The target is the DNA mimic protein DMP19 C-terminal domain-containing protein from Verrucomicrobiaceae.

Target sequence: MAVRFYWFKAELNNGGLPQYFWNSSGAFTADQIADLAKIGCQTESEILCSAARKLFGSVTPPTDTTERRTQIQAFYGTHPFNDDDDQERLLQLDGKDDLRSETSHLQDNQKAIAEALCAWFRSNSLFFTRLKDKP

Starting minibinder: MKHKFTEEDELLFLLAAKLGEKTDDEEAKELNDGVGELIAKVMLQGDNLEDIAELLDIYQRVVAGEDDEKAEDEAYEVYKRVEARA

Structure prediction before any mutation:
Amino acid sequence: MAVRFYWFKAELNNGGLPQYFWNSSGAFTADQIADLAKIGCQTESEILCSAARKLFGSVTPPTDTTERRTQIQAFYGTHPFNDDDDQERLLQLDGKDDLRSETSHLQDNQKAIAEALCAWFRSNSLFFTRLKDKP
Amino acid sequence: MKHKFTEEDELLFLLAAKLGEKTDDEEAKELNDGVGELIAKVMLQGDNLEDIAELLDIYQRVVAGEDDEKAEDEAYEVYKRVEARA
């Protein structure tokens, strides 16, 4: 759970949702939708869900990275990707839906997501109780 | 801005992202939840890549069945650094 949140944050901050779906992180989209709801981030869960439906027609994008990239390219037309070029090209998609509204909402709420995740672990983890017993 | 993880980093993320939900051992589960909480705290502080890398390494070793006491001691050292920055 926490690792998926960190990876989601890292991809989102570097290249937005198009980069998240393009990279290996996109294999966990369905899990990330569920995880966001689990920690009480229902609005952000629905936004990620909406973005996946726009791009793939489903909230369960292909877990195979090659197949998922093929579907992204079919949606945006021919679009060869690499880390720098992919980010720039997605941002330069001439009026096409680049998921900017969804990306901006998720980026603007990263602190609230991290706070909710911390609160979830505080309610569900005994680890720090055990650390207090250490010499 | 480039967002390239090495092939090893991506493999580590893939394994760690899948394994957080698999546990046959209650102590390993508790430790992984604690490491997960530290990851969340580091995210809230504005990301420290060195701390994240250490926490991912601890997480993977716990899942691989390494000595839980050693992993707890290492997690405790990260905990002290994270709290010192708070």

All structures and outcomes here are computed predictions, untested by experiment.

What does E37V do in binder helix 2, where the glutamate rests against the target's F121 and F128?

Prediction: The change is computed to be strongly unfavorable, leaving no reliable binding pose. Valine is more hydrophobic, but may be too short and branched to lie along these rings.

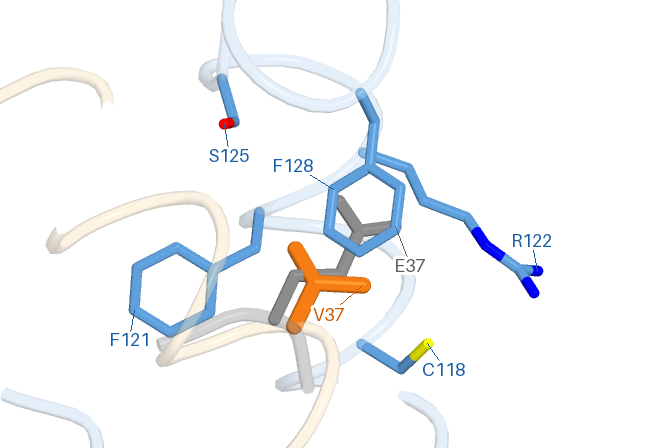
E37V near target F121 and F128, with the old side chain gray, the new one orange and target residues blue. Dashes in these pictures mark polar contacts in a single prediction; a bond that most other predictions lack is treated as absent in the text.

What about E10F+G34D+Y79R? Binder E10 hydrogen-bonds to target S24, G34 grazes target S125 and F127, and Y79 in helix 4 meets target F128 and L131.

Prediction: This step comes out as highly unfavorable, with no dependable pose. New charges beside the target's hydrophobic patch may contribute.

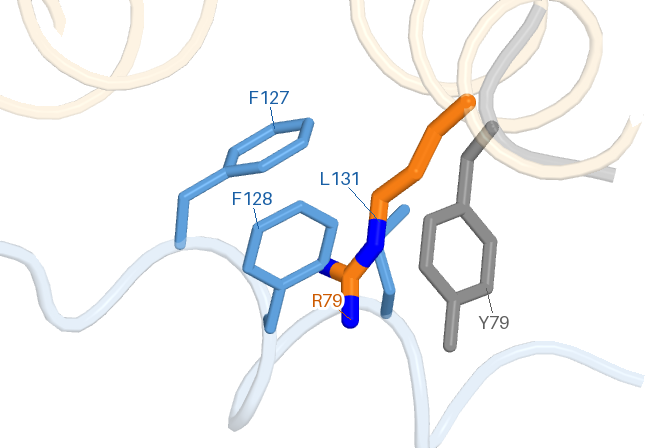
Y79R, overlaid on the earlier pose, with target F127, F128 and L131.

How does L31M fare in helix 2, where the leucine touches target F127?

Prediction: It is computed to be neutral, and the starting design stays. Methionine keeps the contact, suggesting that either nonpolar side chain can serve.

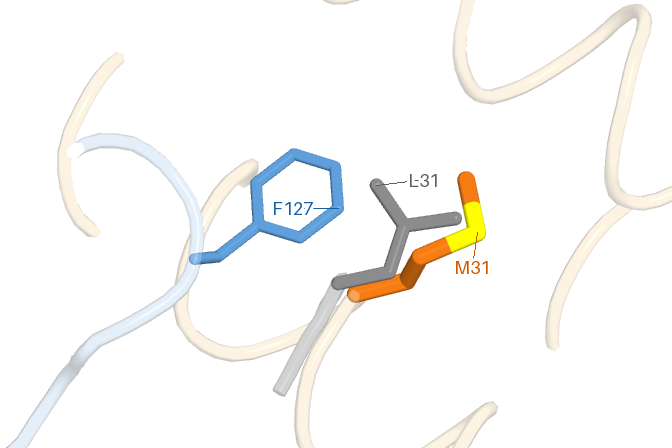
L31M beside target F127.

What follows from A17G+I52Q+E69M? Binder A17 in helix 1 touches target R4 and F28, I52 in helix 3 meets target Y6, and E69 has no stable partner.

Prediction: The set is computed to be very unfavorable, and the binder's placement becomes uncertain. Glycine may loosen the helix, while glutamine makes a nonpolar contact polar.

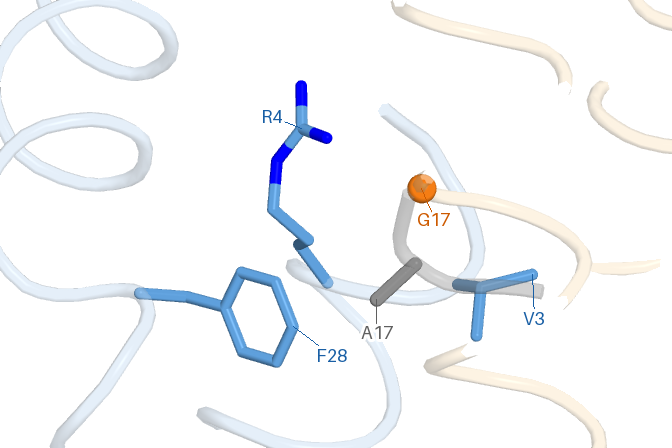
A17G, superimposed on the earlier pose, with target V3, R4 and F28.

What happens with E37D+A40L+A75I? Binder E37 lies against target F121 and F128, A40 against target L117 and C118, and A75 against target F127.

Prediction: The computed effect is strongly unfavorable, with no convincing pose. Larger replacements for the alanines could crowd the interface, and aspartate shortens the reach of position 37.

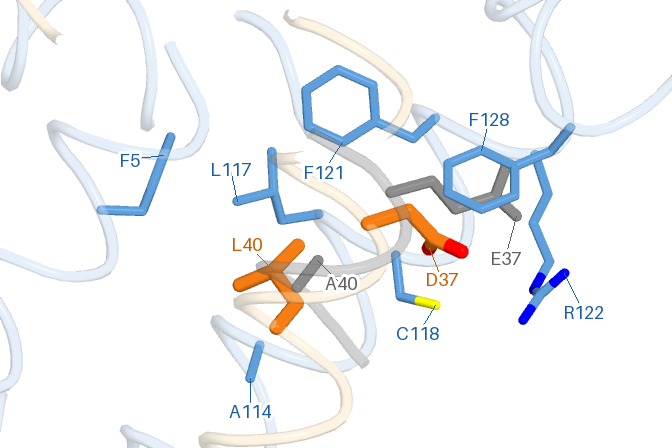
A40L+E37D near target L117, C118, F121 and F128.

Does H3Y matter in the binder's opening loop, where the histidine hydrogen-bonds to target E11?

Prediction: The change is computed to be about neutral and is not kept. Tyrosine makes a backbone hydrogen bond with target N14 instead, so the histidine side chain seems dispensable.

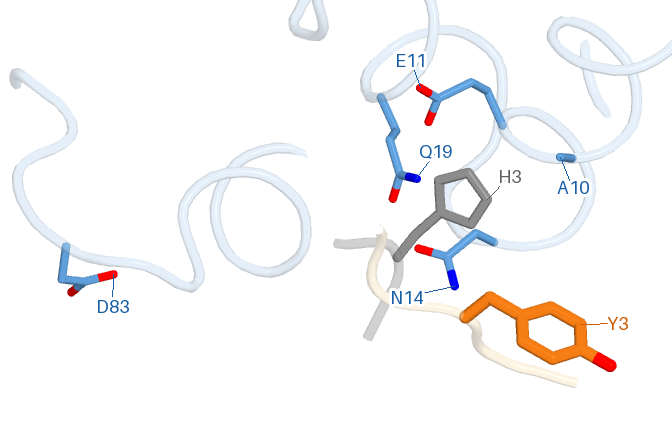
H3Y with target E11 and N14.

What does Y79V do alone, replacing the ring that lies against target F128 and L131?

Prediction: By itself it is computed to be highly unfavorable. No reliable pose remains, probably because valine cannot cover the hydrophobic surface that tyrosine spans.

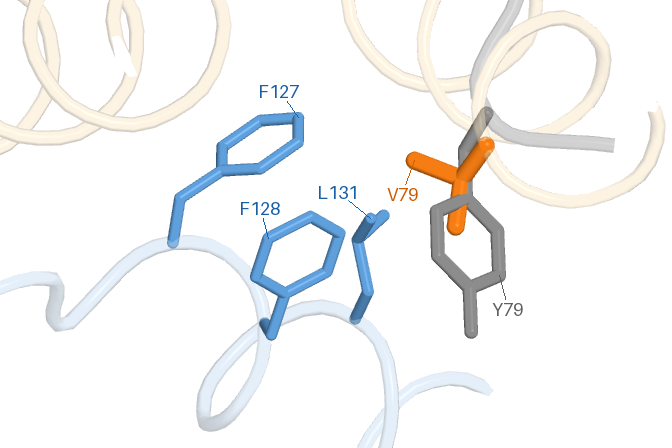
Y79V beside target F127, F128 and L131.

How does E21D+E30V+D68Y turn out? Binder E21 and E30 form salt bridges with target R4 and R130 respectively, while D68 has no lasting contact.

Prediction: Computed to be favorable, this becomes the best design so far and the base for the next step. Binder D21 keeps its bridge, V30 settles against target L126 and F127, and Y68 finds no partner. Added hydrophobic packing is a plausible reason, though no change is tested alone.

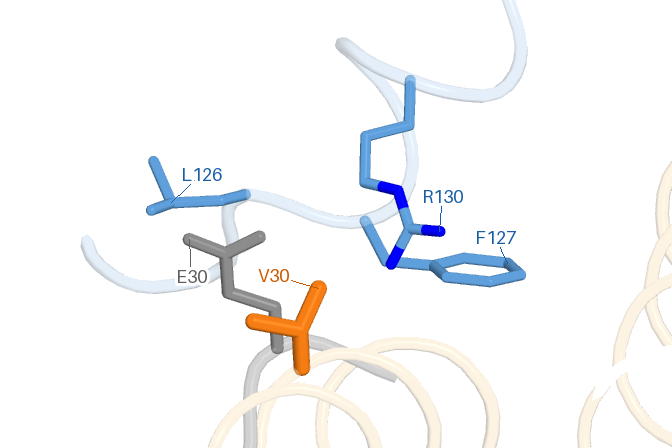
E30V with target L126, F127 and R130.

What comes of I39M+L44K+Y79Q? Binder I39 touches target A2, L44 lies along target K111, A114, E115 and C118, and Y79 covers target F128 and L131.

Prediction: Together they are computed to be very unfavorable, and no clear pose emerges. Losing the tyrosine ring may be enough, and the new lysine could also be repelled by target K111.

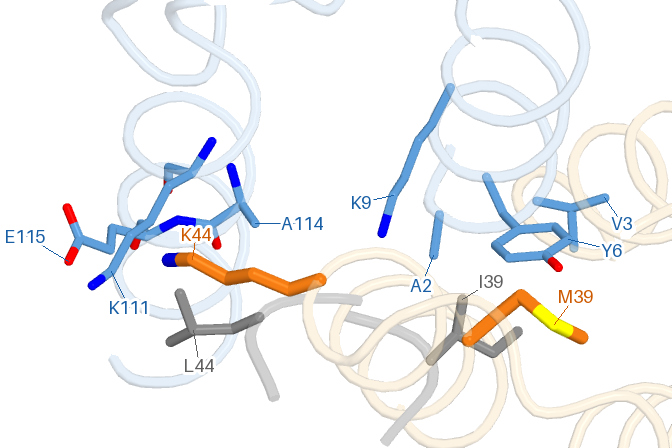
L44K+I39M, overlaid on the earlier pose, with target A2, K111, A114 and E115.

And A40W+D73H+Y76I? Binder A40 sits against target L117, C118 and F121, D73 pairs with target K134, and Y76 touches target L131.

Prediction: The step is computed to be strongly unfavorable, without a trustworthy pose. Tryptophan probably overfills the alanine's space, although a salt bridge and an aromatic ring are removed too.

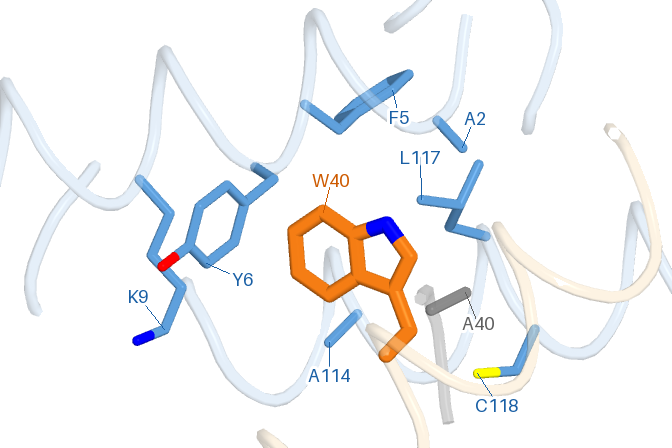
A40W with target A114, L117 and C118.

What is the effect of K4R+D21T+L56Q? Binder K4 brushes target N14, D21 bridges to target R4, and L56 contacts target V3.

Prediction: A highly unfavorable result is computed, and the binder cannot be placed reliably. Threonine's lack of charge and glutamine's polarity beside a valine are both possible causes.

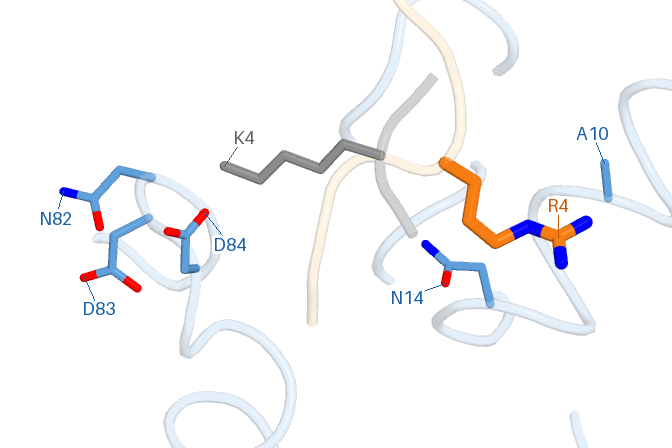
K4R near target A10 and N14.

How does H3R+K4F+F13Y fare? Binder H3 now has a backbone hydrogen bond with target N14, which K4 skims, and F13 in helix 1 meets target Y6 and W7.

Prediction: The combination is computed to be favorable, and all three changes carry forward. Binder F4 reaches target A10, while R3 has no steady contact and Y13 only grazes target V3 and W7. Binder F5 and E10 gain packing against target W7, so the benefit may come from this end resettling.

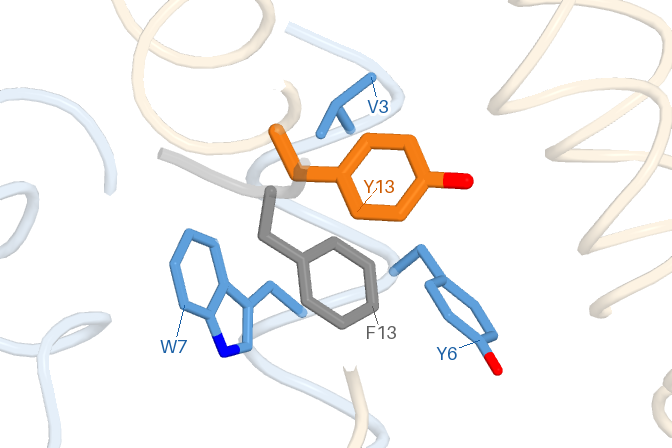
F13Y with target V3, Y6 and W7.

What about F4M+K22E+I39K? Binder F4 rests on target A10, K22 forms a salt bridge with target D31, and I39 touches target A2.

Prediction: These changes are computed to be very unfavorable and yield no dependable pose. The new glutamate may repel target D31, and lysine may suit a small nonpolar partner poorly.

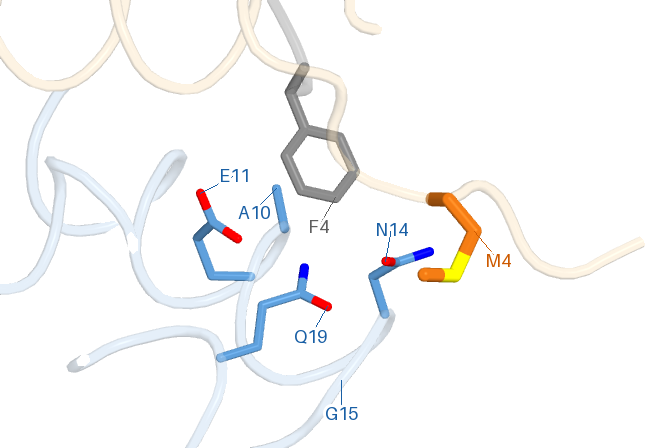
F4M, superimposed on the earlier pose, near target A10, E11 and N14.

What does N32L do in helix 2, where the asparagine has no regular contact with the target?

Prediction: It is computed to be favorable and joins the best design so far. Leucine makes no steady target contact either, and the small shifts elsewhere do not explain the gain. Its greater preference for helices might stabilize the binder.

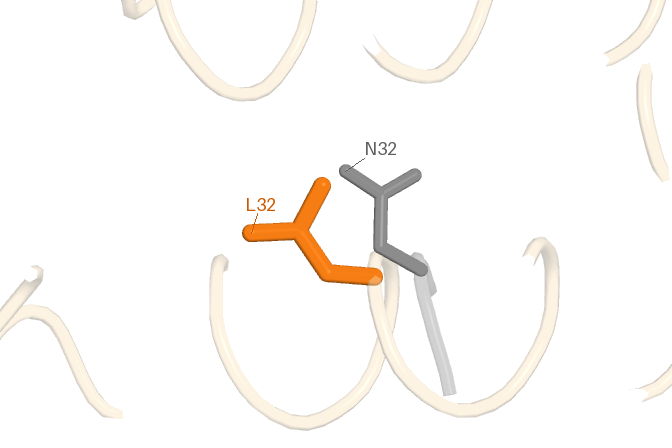
N32L, with no target residue near enough to draw.

What follows from A17V+M43Q+I52V? Binder A17 now touches target V3, M43 nestles among target F5, Y6 and K9, and I52 meets target Y6.

Prediction: The outcome is computed to be strongly unfavorable. Binder V17 adds contacts with target R4 and F28, and V52 holds its partner, but Q43 keeps only target Y6. Losing methionine's nonpolar packing and the backbone hydrogen bond to target K9 may outweigh the additions.

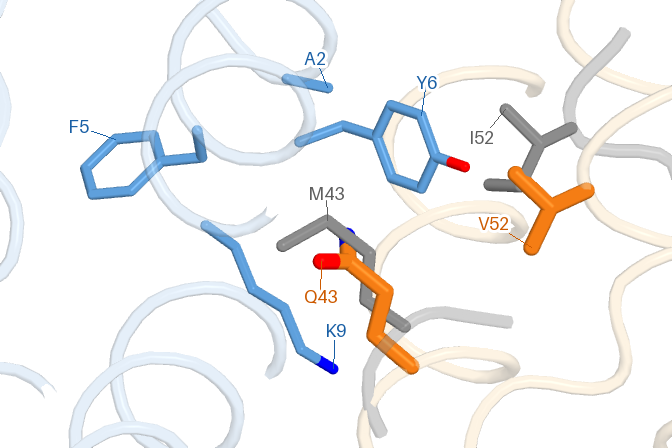
M43Q+I52V with target F5, Y6 and K9.

How does E10Y+A17R+A75M turn out? Binder E10 touches target W7 and S24 and hydrogen-bonds to target S25, while A17 meets target V3 and A75 meets target F127.

Prediction: This set is computed to be unfavorable. Binder Y10 loses steady contact, R17 leans on target F28, and M75 retains its partner. The salt bridge from binder D21 to target R4 also disappears, so lost polar pairings may be responsible.

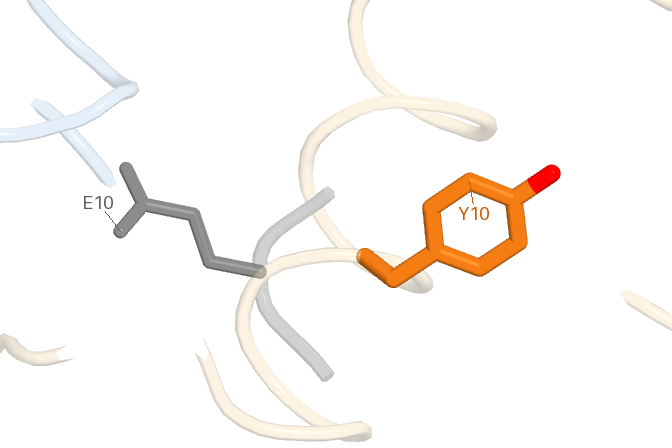
E10Y, with the old binder overlaid on the new pose and no target residue near enough to draw.

What happens with G36Y+A40L+M43F in helix 2? Binder G36 skims target A2 and F121, A40 meets target L117, C118 and F121, and M43 contacts target F5, Y6 and K9.

Prediction: The computed effect is highly unfavorable, with no reliable pose. Three bulkier side chains on one helical face probably hold it away from the target.

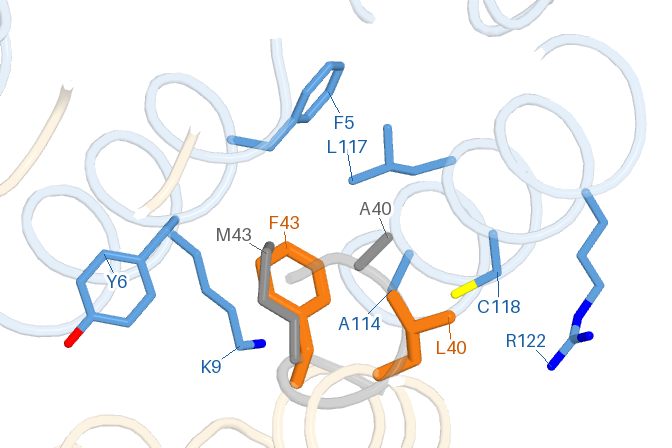
M43F+A40L near target F5, Y6, K9, L117 and C118.

The best design overall carries H3R+K4F+F13Y+E21D+E30V+N32L+D68Y. It is computed to be far more favorable than the start, with a confidently predicted interface.

Final sequence: MKRFFTEEDELLYLLAAKLGDKTDDEEAKVLLDGVGELIAKVMLQGDNLEDIAELLDIYQRVVAGEDYEKAEDEAYEVYKRVEARA

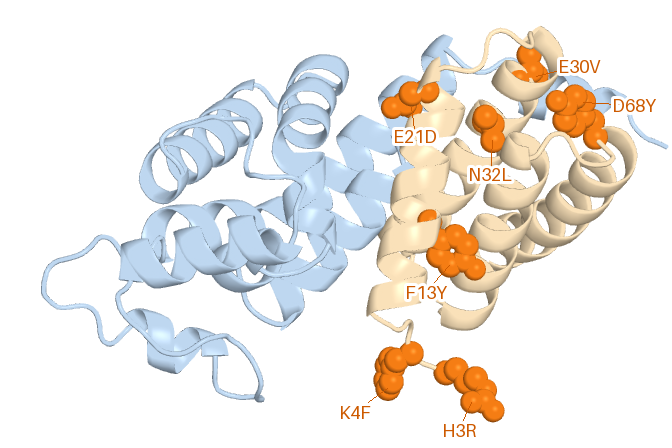
The final complex, with the target pale blue, the binder pale orange and side chains that differ from the start as orange spheres.

What does this target want from a binder?

The predictions favor covering the target's F121, F127, F128 and L131 with helices 2 and 4. The clearest evidence supports a long side chain at binder E37 and an aromatic ring at Y79. Leucine or methionine serves at binder position 31, and leucine is preferred to asparagine at 32, despite making no steady target contact.

Combined changes suggest, less certainly, keeping the binder's A40 small and its V30, I39, M43, L44, I52 and L56 nonpolar. They also favor retaining E10 for hydrogen bonding, and acidic D21 and D73 opposite target R4 and K134. The predictions argue against bulk at binder position 40, shorter side chains at 37 or 79, and polar or charged replacements for existing hydrophobic contacts.